Mutations at the interface of a minibinder and a plant pentatricopeptide repeat protein

The binder covers a largely helical surface of a pentatricopeptide repeat-containing protein from flowering plants (Mesangiospermae), where aromatic and aliphatic side chains lie beside several charged ones. All structures and binding effects here are computational predictions, with no experimental measurements behind them.

Target sequence, possibly a single domain of the protein: MISRLASANQFKAAEELVDRMKNEKCSFTEEIFLSMFRAYGRAHKPNDVLRVFNMMKEYKFEPTEKLYVSVFAILVNESQLKMAKKFFKYMKEMGIPRSTRIINILIKAFCMNEGTMDSALRVFRDA

Starting binder, a minibinder of 64 residues: MTLVEQYKAKMEEVKANGVTEESRREAVTLLLMVMLEVIASGNATDDELEEIIDLMKLHKEVIN

Structure prediction before any mutation:
Amino acid sequence: MISRLASANQFKAAEELVDRMKNEKCSFTEEIFLSMFRAYGRAHKPNDVLRVFNMMKEYKFEPTEKLYVSVFAILVNESQLKMAKKFFKYMKEMGIPRSTRIINILIKAFCMNEGTMDSALRVFRDA
Amino acid sequence: MTLVEQYKAKMEEVKANGVTEESRREAVTLLLMVMLEVIASGNATDDELEEIIDLMKLHKEVIN
Repeated sequence: MISRLASANQFKAAEELVDRMKNEKCSFTEEIFLSMFRAYGRAHKPNDVLRVFNMMKEYKFEPTEKLYVSVFAILVNESQLKMAKKFFKYMKEMGIPRSTRIINILIKAFCMNEGTMDSALRVFRDA
Repeated sequence: MTLVEQYKAKMEEVKANGVTEESRREAVTLLLMVMLEVIASGNATDDELEEIIDLMKLHKEVIN
């Protein structure tokens, strides 16, 4: 449901739902925030991804490793590398474990942005 | 020279001479080799990952 939010009204409705869940002391789930991150990422709104991430902390929901990595991936995929570096340093400060997913995220994003999958395969074969 | 040093040298060359199809391809190849070297180590450190992010930022600024 939240993953199909494509307009400003749908994004606002999703955030209002999260506010209501907070006020009614409902449990937040990882999937709600992942869906919001994915929706904002598809809308090319990386600043809103960071805003929602900070909102999680205001509502005292402790972000999981998966949520940290998901935000990082979105920032990298949107070529927001300055923000991605800052967020990576924040992940280090928070003690989020180093993961092979980080390097895979970086490679995938680079190849997709450069249209270079064939070049990557050639480097593997020729090396 | 390390692969990182080679990539940085290529970026200085491109800054001086401008981007061509050949220099773009060479830059992409070098940065991919840096990343693959980190994967091949089996133990990427936080410092190595930060360096890769910095190189991707430099690539965007110089090549794109």

In the starting model, the binder's second helix lies against target I103, I107 and F110, while its third helix covers target L81, K85, F88 and L106. Each candidate carries one binder mutation and is compared with the reference, the best design up to that point, which is initially the starting binder.

Binding-wise, the R24L variant is predicted to be essentially unchanged. Binder R24, in the second helix, only grazes target E114, and leucine makes no lasting contact. Binder L32 also leaves target A120, and binder N64 loses its hydrogen bond to E114, at no evident net cost. The mutation is not kept.

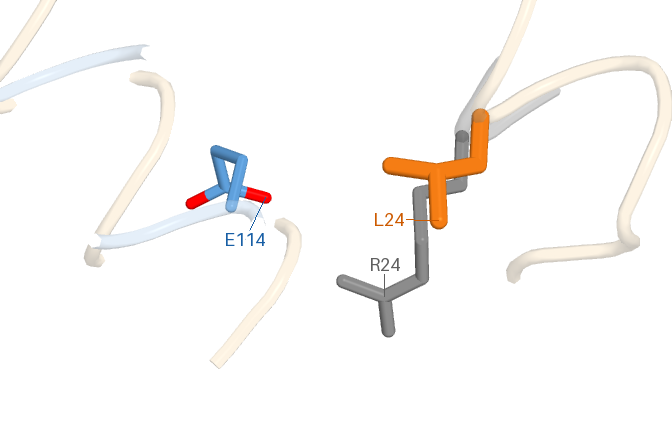
R24L near target E114, with the old side chain in gray, the new one in orange and target residues in blue. Only one of the repeated predictions is pictured each time, with dashes for its possible hydrogen bonds; the text goes by what most predictions agree on, which may be fewer bonds.

Modeling suggests that, upon D54E, the binder loses affinity for the target. Binder D54, in the third helix, rests against target K85 and forms a salt bridge with it. Glutamate keeps the charge but extends it by a methylene group, and the candidate has no reliable placement on the target. Charge alone therefore seems insufficient, and the reference stands.

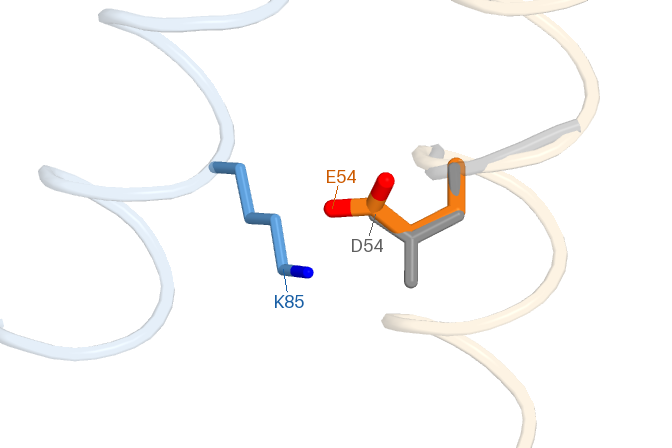
D54E and target K85, with the designs superimposed.

Relative to the reference, M35I is predicted to weaken the association greatly. Binder M35 extends from the second helix onto target I103, I107 and F110. Isoleucine is also hydrophobic, though shorter and branched near the backbone. No dependable pose emerges, so the contacts cannot establish the cause, and methionine stays.

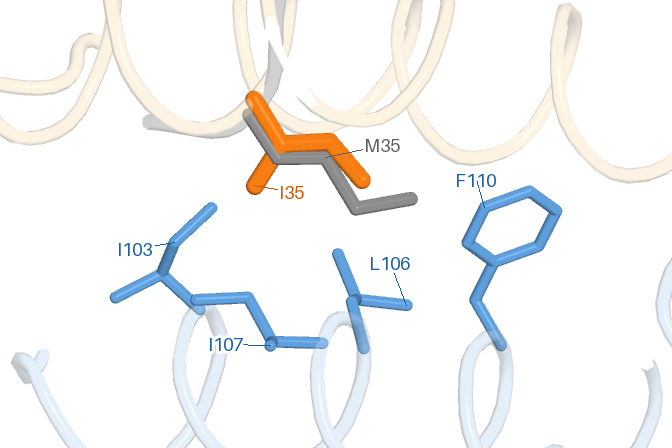
M35I with target I103, L106, I107 and F110.

The D54N variant's affinity is estimated to be lower than that of the reference. Asparagine is about the size of aspartate but cannot form the salt bridge to target K85. The binder adopts another pose, in which N54 has no persistent partner. Together with D54E, this suggests that both the charge and the short reach of aspartate matter, and D54 is retained.

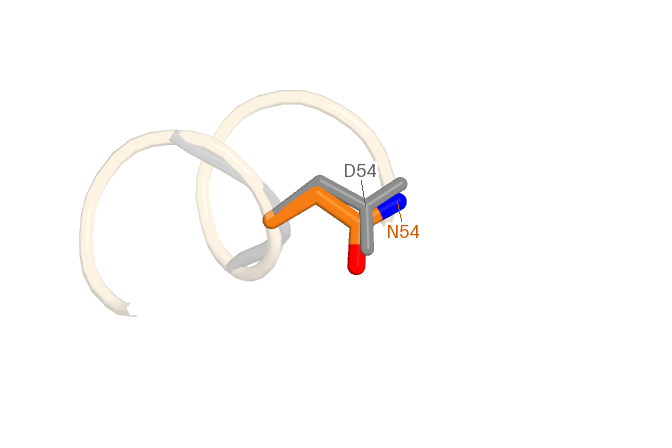
D54N with the designs superimposed and no target residue near enough to be drawn.

The I53E variant is expected to bind about as well as the reference. Binder I53, in the third helix, sits among target F72, K85, F88 and L106, a mostly nonpolar setting that would usually disfavor a carboxylate. The candidate docks differently, however, with E53 just brushing target A6. The tie thus does not show that the original site accepts glutamate, and the mutation is dropped.

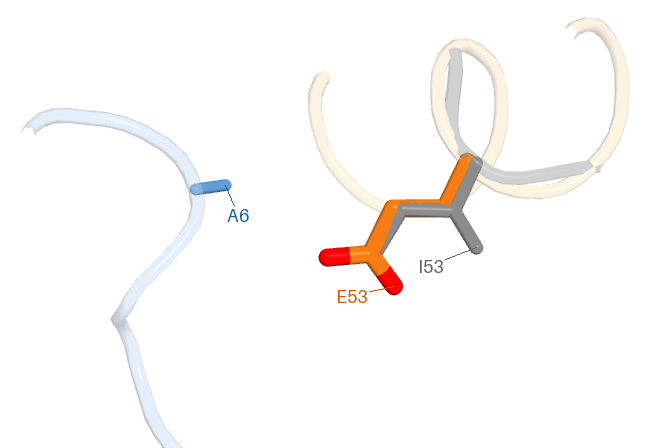
I53E and target A6, with the designs superimposed.

Our model suggests that K60Q enhances recognition of the target. Binder K60, late in the third helix, lies against the target loop residue S79 and hydrogen bonds to its backbone. Glutamine keeps the hydrogen bond without the packing. No added contact explains the gain, although removing a positive charge may help beside a lysine-rich surface. This candidate becomes the reference.

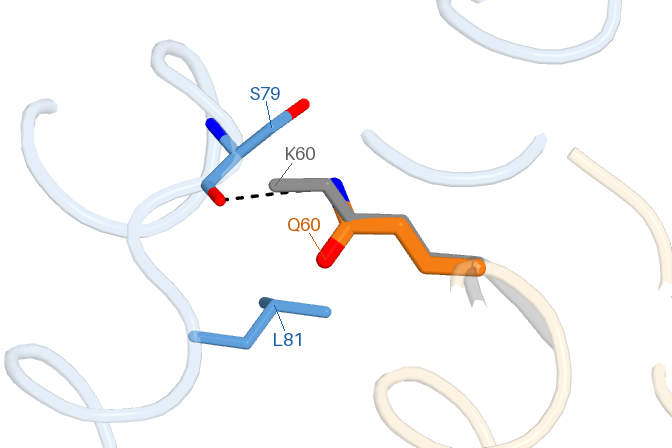
K60Q with target S79 and L81.

In predicted binding, the D46Q variant is severely impaired. In the current reference, binder D46 lies at the start of the third helix against target F88, K92 and R98, forming a salt bridge with R98. Neutral glutamine cannot make that bridge, but the candidate has no trustworthy pose from which to identify a cause. It is set aside.

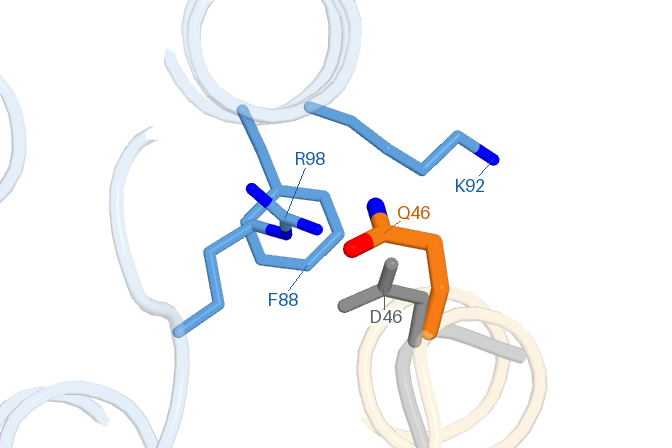
D46Q and target F88, K92 and R98, with the designs superimposed.

Upon H59Q, the modeled binder loses much of its affinity. Binder H59, in the third helix, packs against target F110 and hydrogen bonds to E114. With glutamine the binder shifts, and Q59 only skims target L17. Binder L36, D46 and E50 also lose their contacts with target F124, F88 and K89, respectively. The histidine ring plausibly helps fix the binder's position, and it is retained.

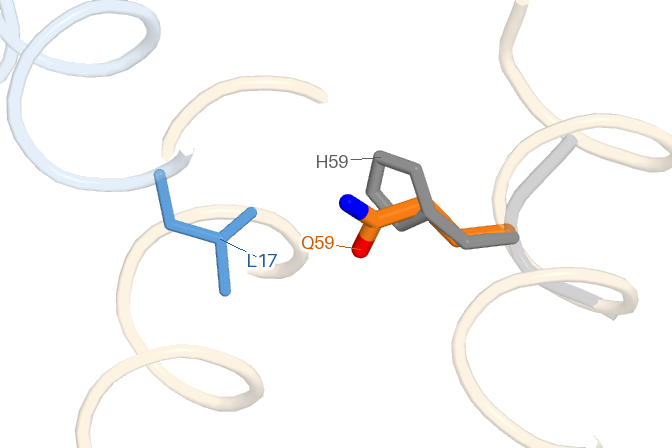
H59Q and target L17, with the designs superimposed.

Relative to the reference, M56S sharply weakens the computed association. Binder M56 reaches from the third helix across target L81, L106 and F110, whereas the serine candidate yields no credible pose. A small polar side chain probably leaves this hydrophobic patch unfilled. The reference is unchanged.

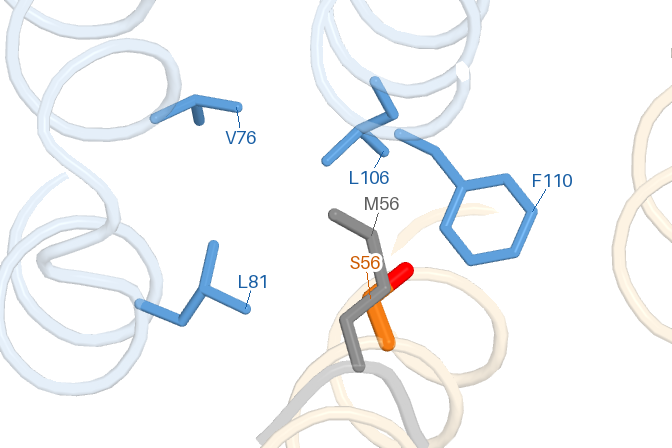
M56S with target V76, L81, L106 and F110.

The E50I variant's affinity is estimated to be higher than that of the reference. Binder E50, in the third helix, contacts target F88 and K89 and forms a salt bridge with K92. Isoleucine gives up the bridge and keeps the packing. A nonpolar side chain may suit the phenyl ring and the lysine's hydrocarbon stem better, and an exposed salt bridge often contributes little. E50I joins K60Q in the reference.

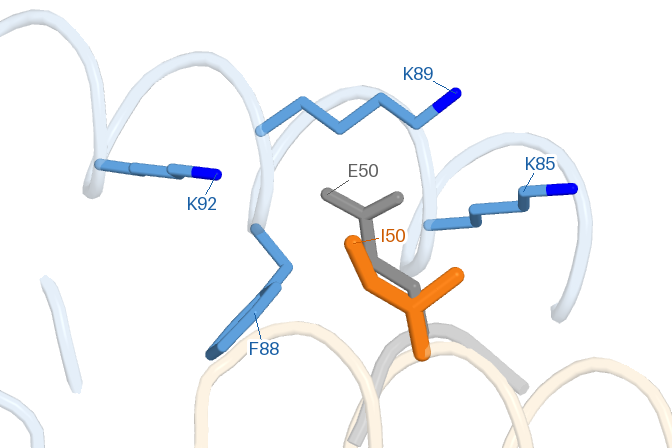
E50I with target K85, F88, K89 and K92.

The K57I variant is expected to bind the target better. Binder K57, in the third helix, lies against target L81 and K82, as does the isoleucine replacing it. Binder E61 also gains a salt bridge to K82. The likely benefits are a more hydrophobic partner for L81 and less repulsion near K82. The reference now carries E50I/K57I/K60Q.

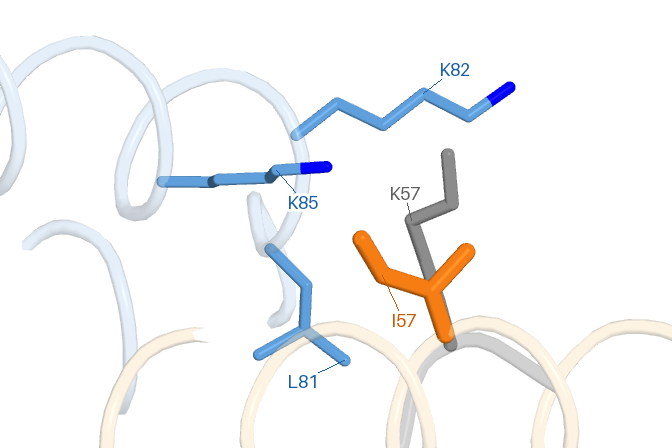
K57I with target L81, K82 and K85.

Our model suggests that D46T has little effect on recognition. Threonine still contacts target F88 and K92 but loses the aspartate's packing and salt bridge with R98. That bridge appears dispensable in this reference, so its absence is not an adequate explanation for the D46Q result, obtained before E50I/K57I. D46T is not adopted.

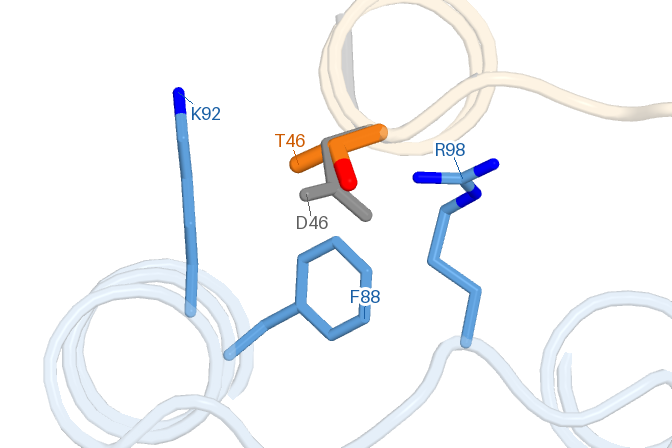
D46T with target F88, K92 and R98.

Binding-wise, the D46K variant is predicted to be impaired. Like threonine, lysine contacts target F88 and K92 and loses R98. Since their partners are the same, the difference probably comes from placing a positive charge near K92 and R98. Aspartate stays.

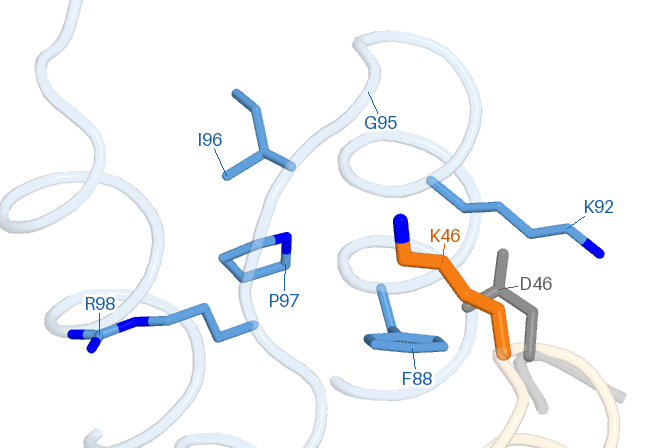
D46K with target F88, K92, R98 and neighboring residues.

Modeling suggests that, upon V28T, the binder retains its affinity. Binder V28, in the second helix, rests on target F110 and E114. Threonine has nearly the same shape and keeps these partners, although binder M56 loses contact with F110. The position seems to tolerate a hydroxyl group without profiting from it, and valine remains.

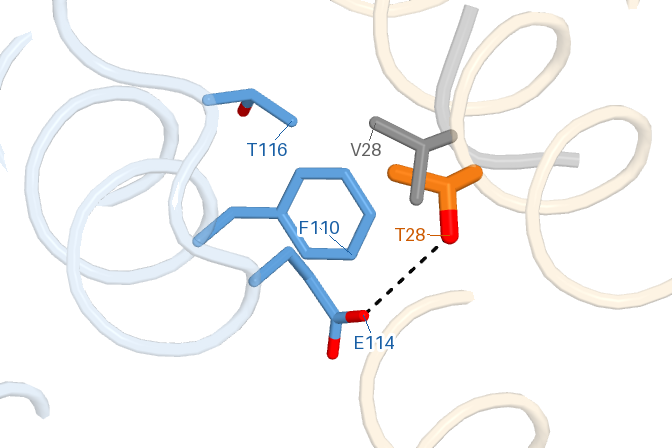
V28T with target F110, E114 and T116.

Relative to the reference, D46Y leaves the predicted association about the same. Tyrosine keeps the packing with target F88, K92 and R98, extends to M91 and hydrogen bonds to the backbone of I96. The bridge to R98 disappears, while binder D47 gains one to K92. These changes may offset each other, and the broader contact does not displace the reference.

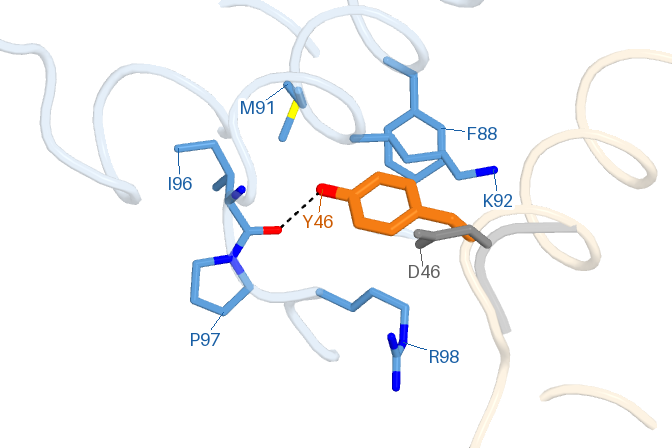
D46Y with target F88, M91, K92, I96, P97 and R98.

The D46E variant's affinity is estimated to be close to that of the reference. Glutamate preserves the packing with target F88, K92 and R98 but moves the salt bridge from R98 to K92, and binder L32 picks up target V123. With alternative basic partners nearby, this position apparently accommodates either acid. The mutation is not carried forward.

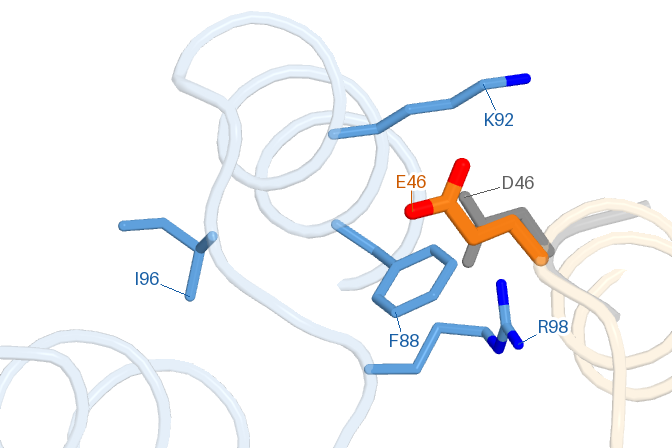
D46E with target F88, K92, I96 and R98.

The I53S variant is expected to bind far less well. Isoleucine fills the space among target F72, K85, F88 and L106, whereas serine makes only slight contact with K85. A new salt bridge between binder R24 and target E114 evidently does not compensate. This pose seems to need hydrophobic bulk at position 53, a view consistent with the relocation of the I53E candidate. Isoleucine is retained.

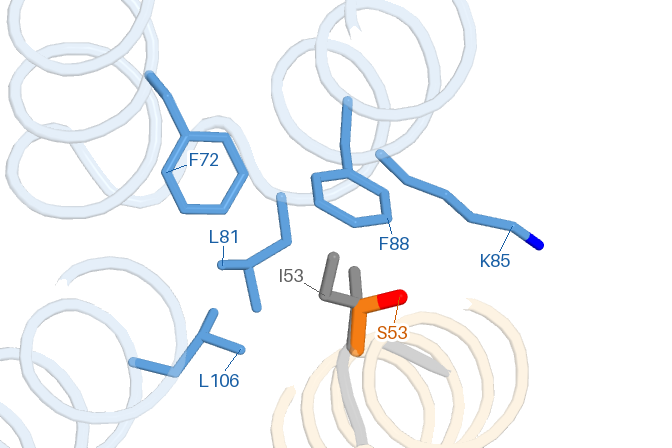
I53S with target F72, L81, K85, F88 and L106.

Our model suggests that V38A scarcely affects recognition. Binder V38, in the second helix, is only marginally in contact with target I103, and so is alanine. Binder D47 gains a salt bridge to target K92, while binder M56 loses contact with F110. Position 38 appears peripheral, and the reference stands.

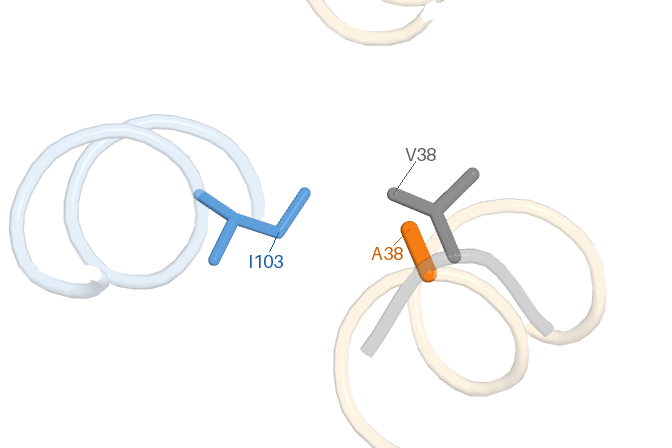
V38A with target I103.

In predicted binding, M35I on the E50I/K57I/K60Q reference is essentially neutral. Isoleucine keeps the methionine's contacts with target I103 and I107 but does not reach F110. The same mutation causes a large predicted loss in the starting binder, so the revised third helix may make the interface more tolerant, though no single mutation can be credited. Methionine is kept.

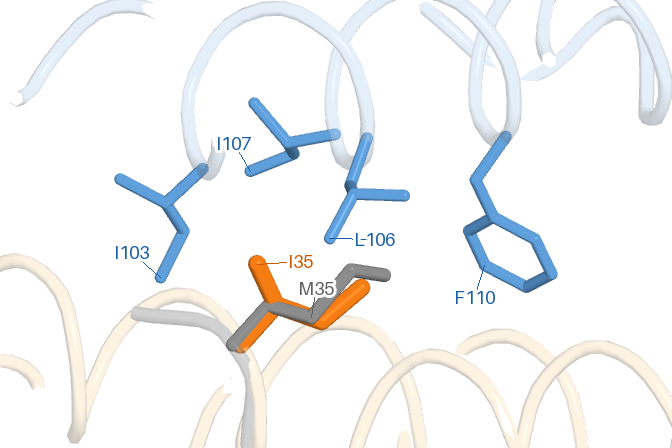
M35I with target I103, L106, I107 and F110.

The best design overall is E50I/K57I/K60Q. Its interface is modeled with confidence, and its predicted binding is far better than that of the starting binder.

Final binder sequence: MTLVEQYKAKMEEVKANGVTEESRREAVTLLLMVMLEVIASGNATDDELIEIIDLMILHQEVIN

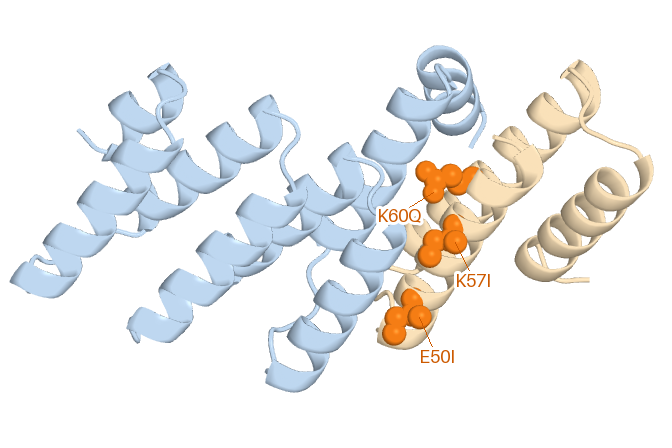
The final complex, with the target in pale blue, the binder in pale orange and the side chains changed by E50I/K57I/K60Q as orange spheres.

The predictions favor a binder that covers the target's hydrophobic surface with sizable nonpolar side chains. Binder I53 fills the site at target F72, F88 and L106, and binder M56 spans L81, L106 and F110; serine is strongly disfavored at either position. Methionine is the safer choice at binder position 35, against target I103, I107 and F110, because tolerance of isoleucine depends on the background. Binder L31, L32, I39 and L49 complete this surface in the model but are not varied. Histidine is strongly preferred to glutamine at position 59, beside target F110.

Along the target's basic edge, the predictions favor isoleucine at binder positions 50 and 57, where target lysines adjoin F88 and L81, and neutral glutamine at position 60, by the S79 backbone. Salt bridges differ in value: the one from position 50 is expendable, whereas position 54 favors aspartate over both glutamate and asparagine opposite target K85. Position 46 accepts aspartate, glutamate, threonine or tyrosine, but disfavors lysine and, in the background tested, glutamine. The mutations tried at positions 24, 28 and 38 offer no predicted gain.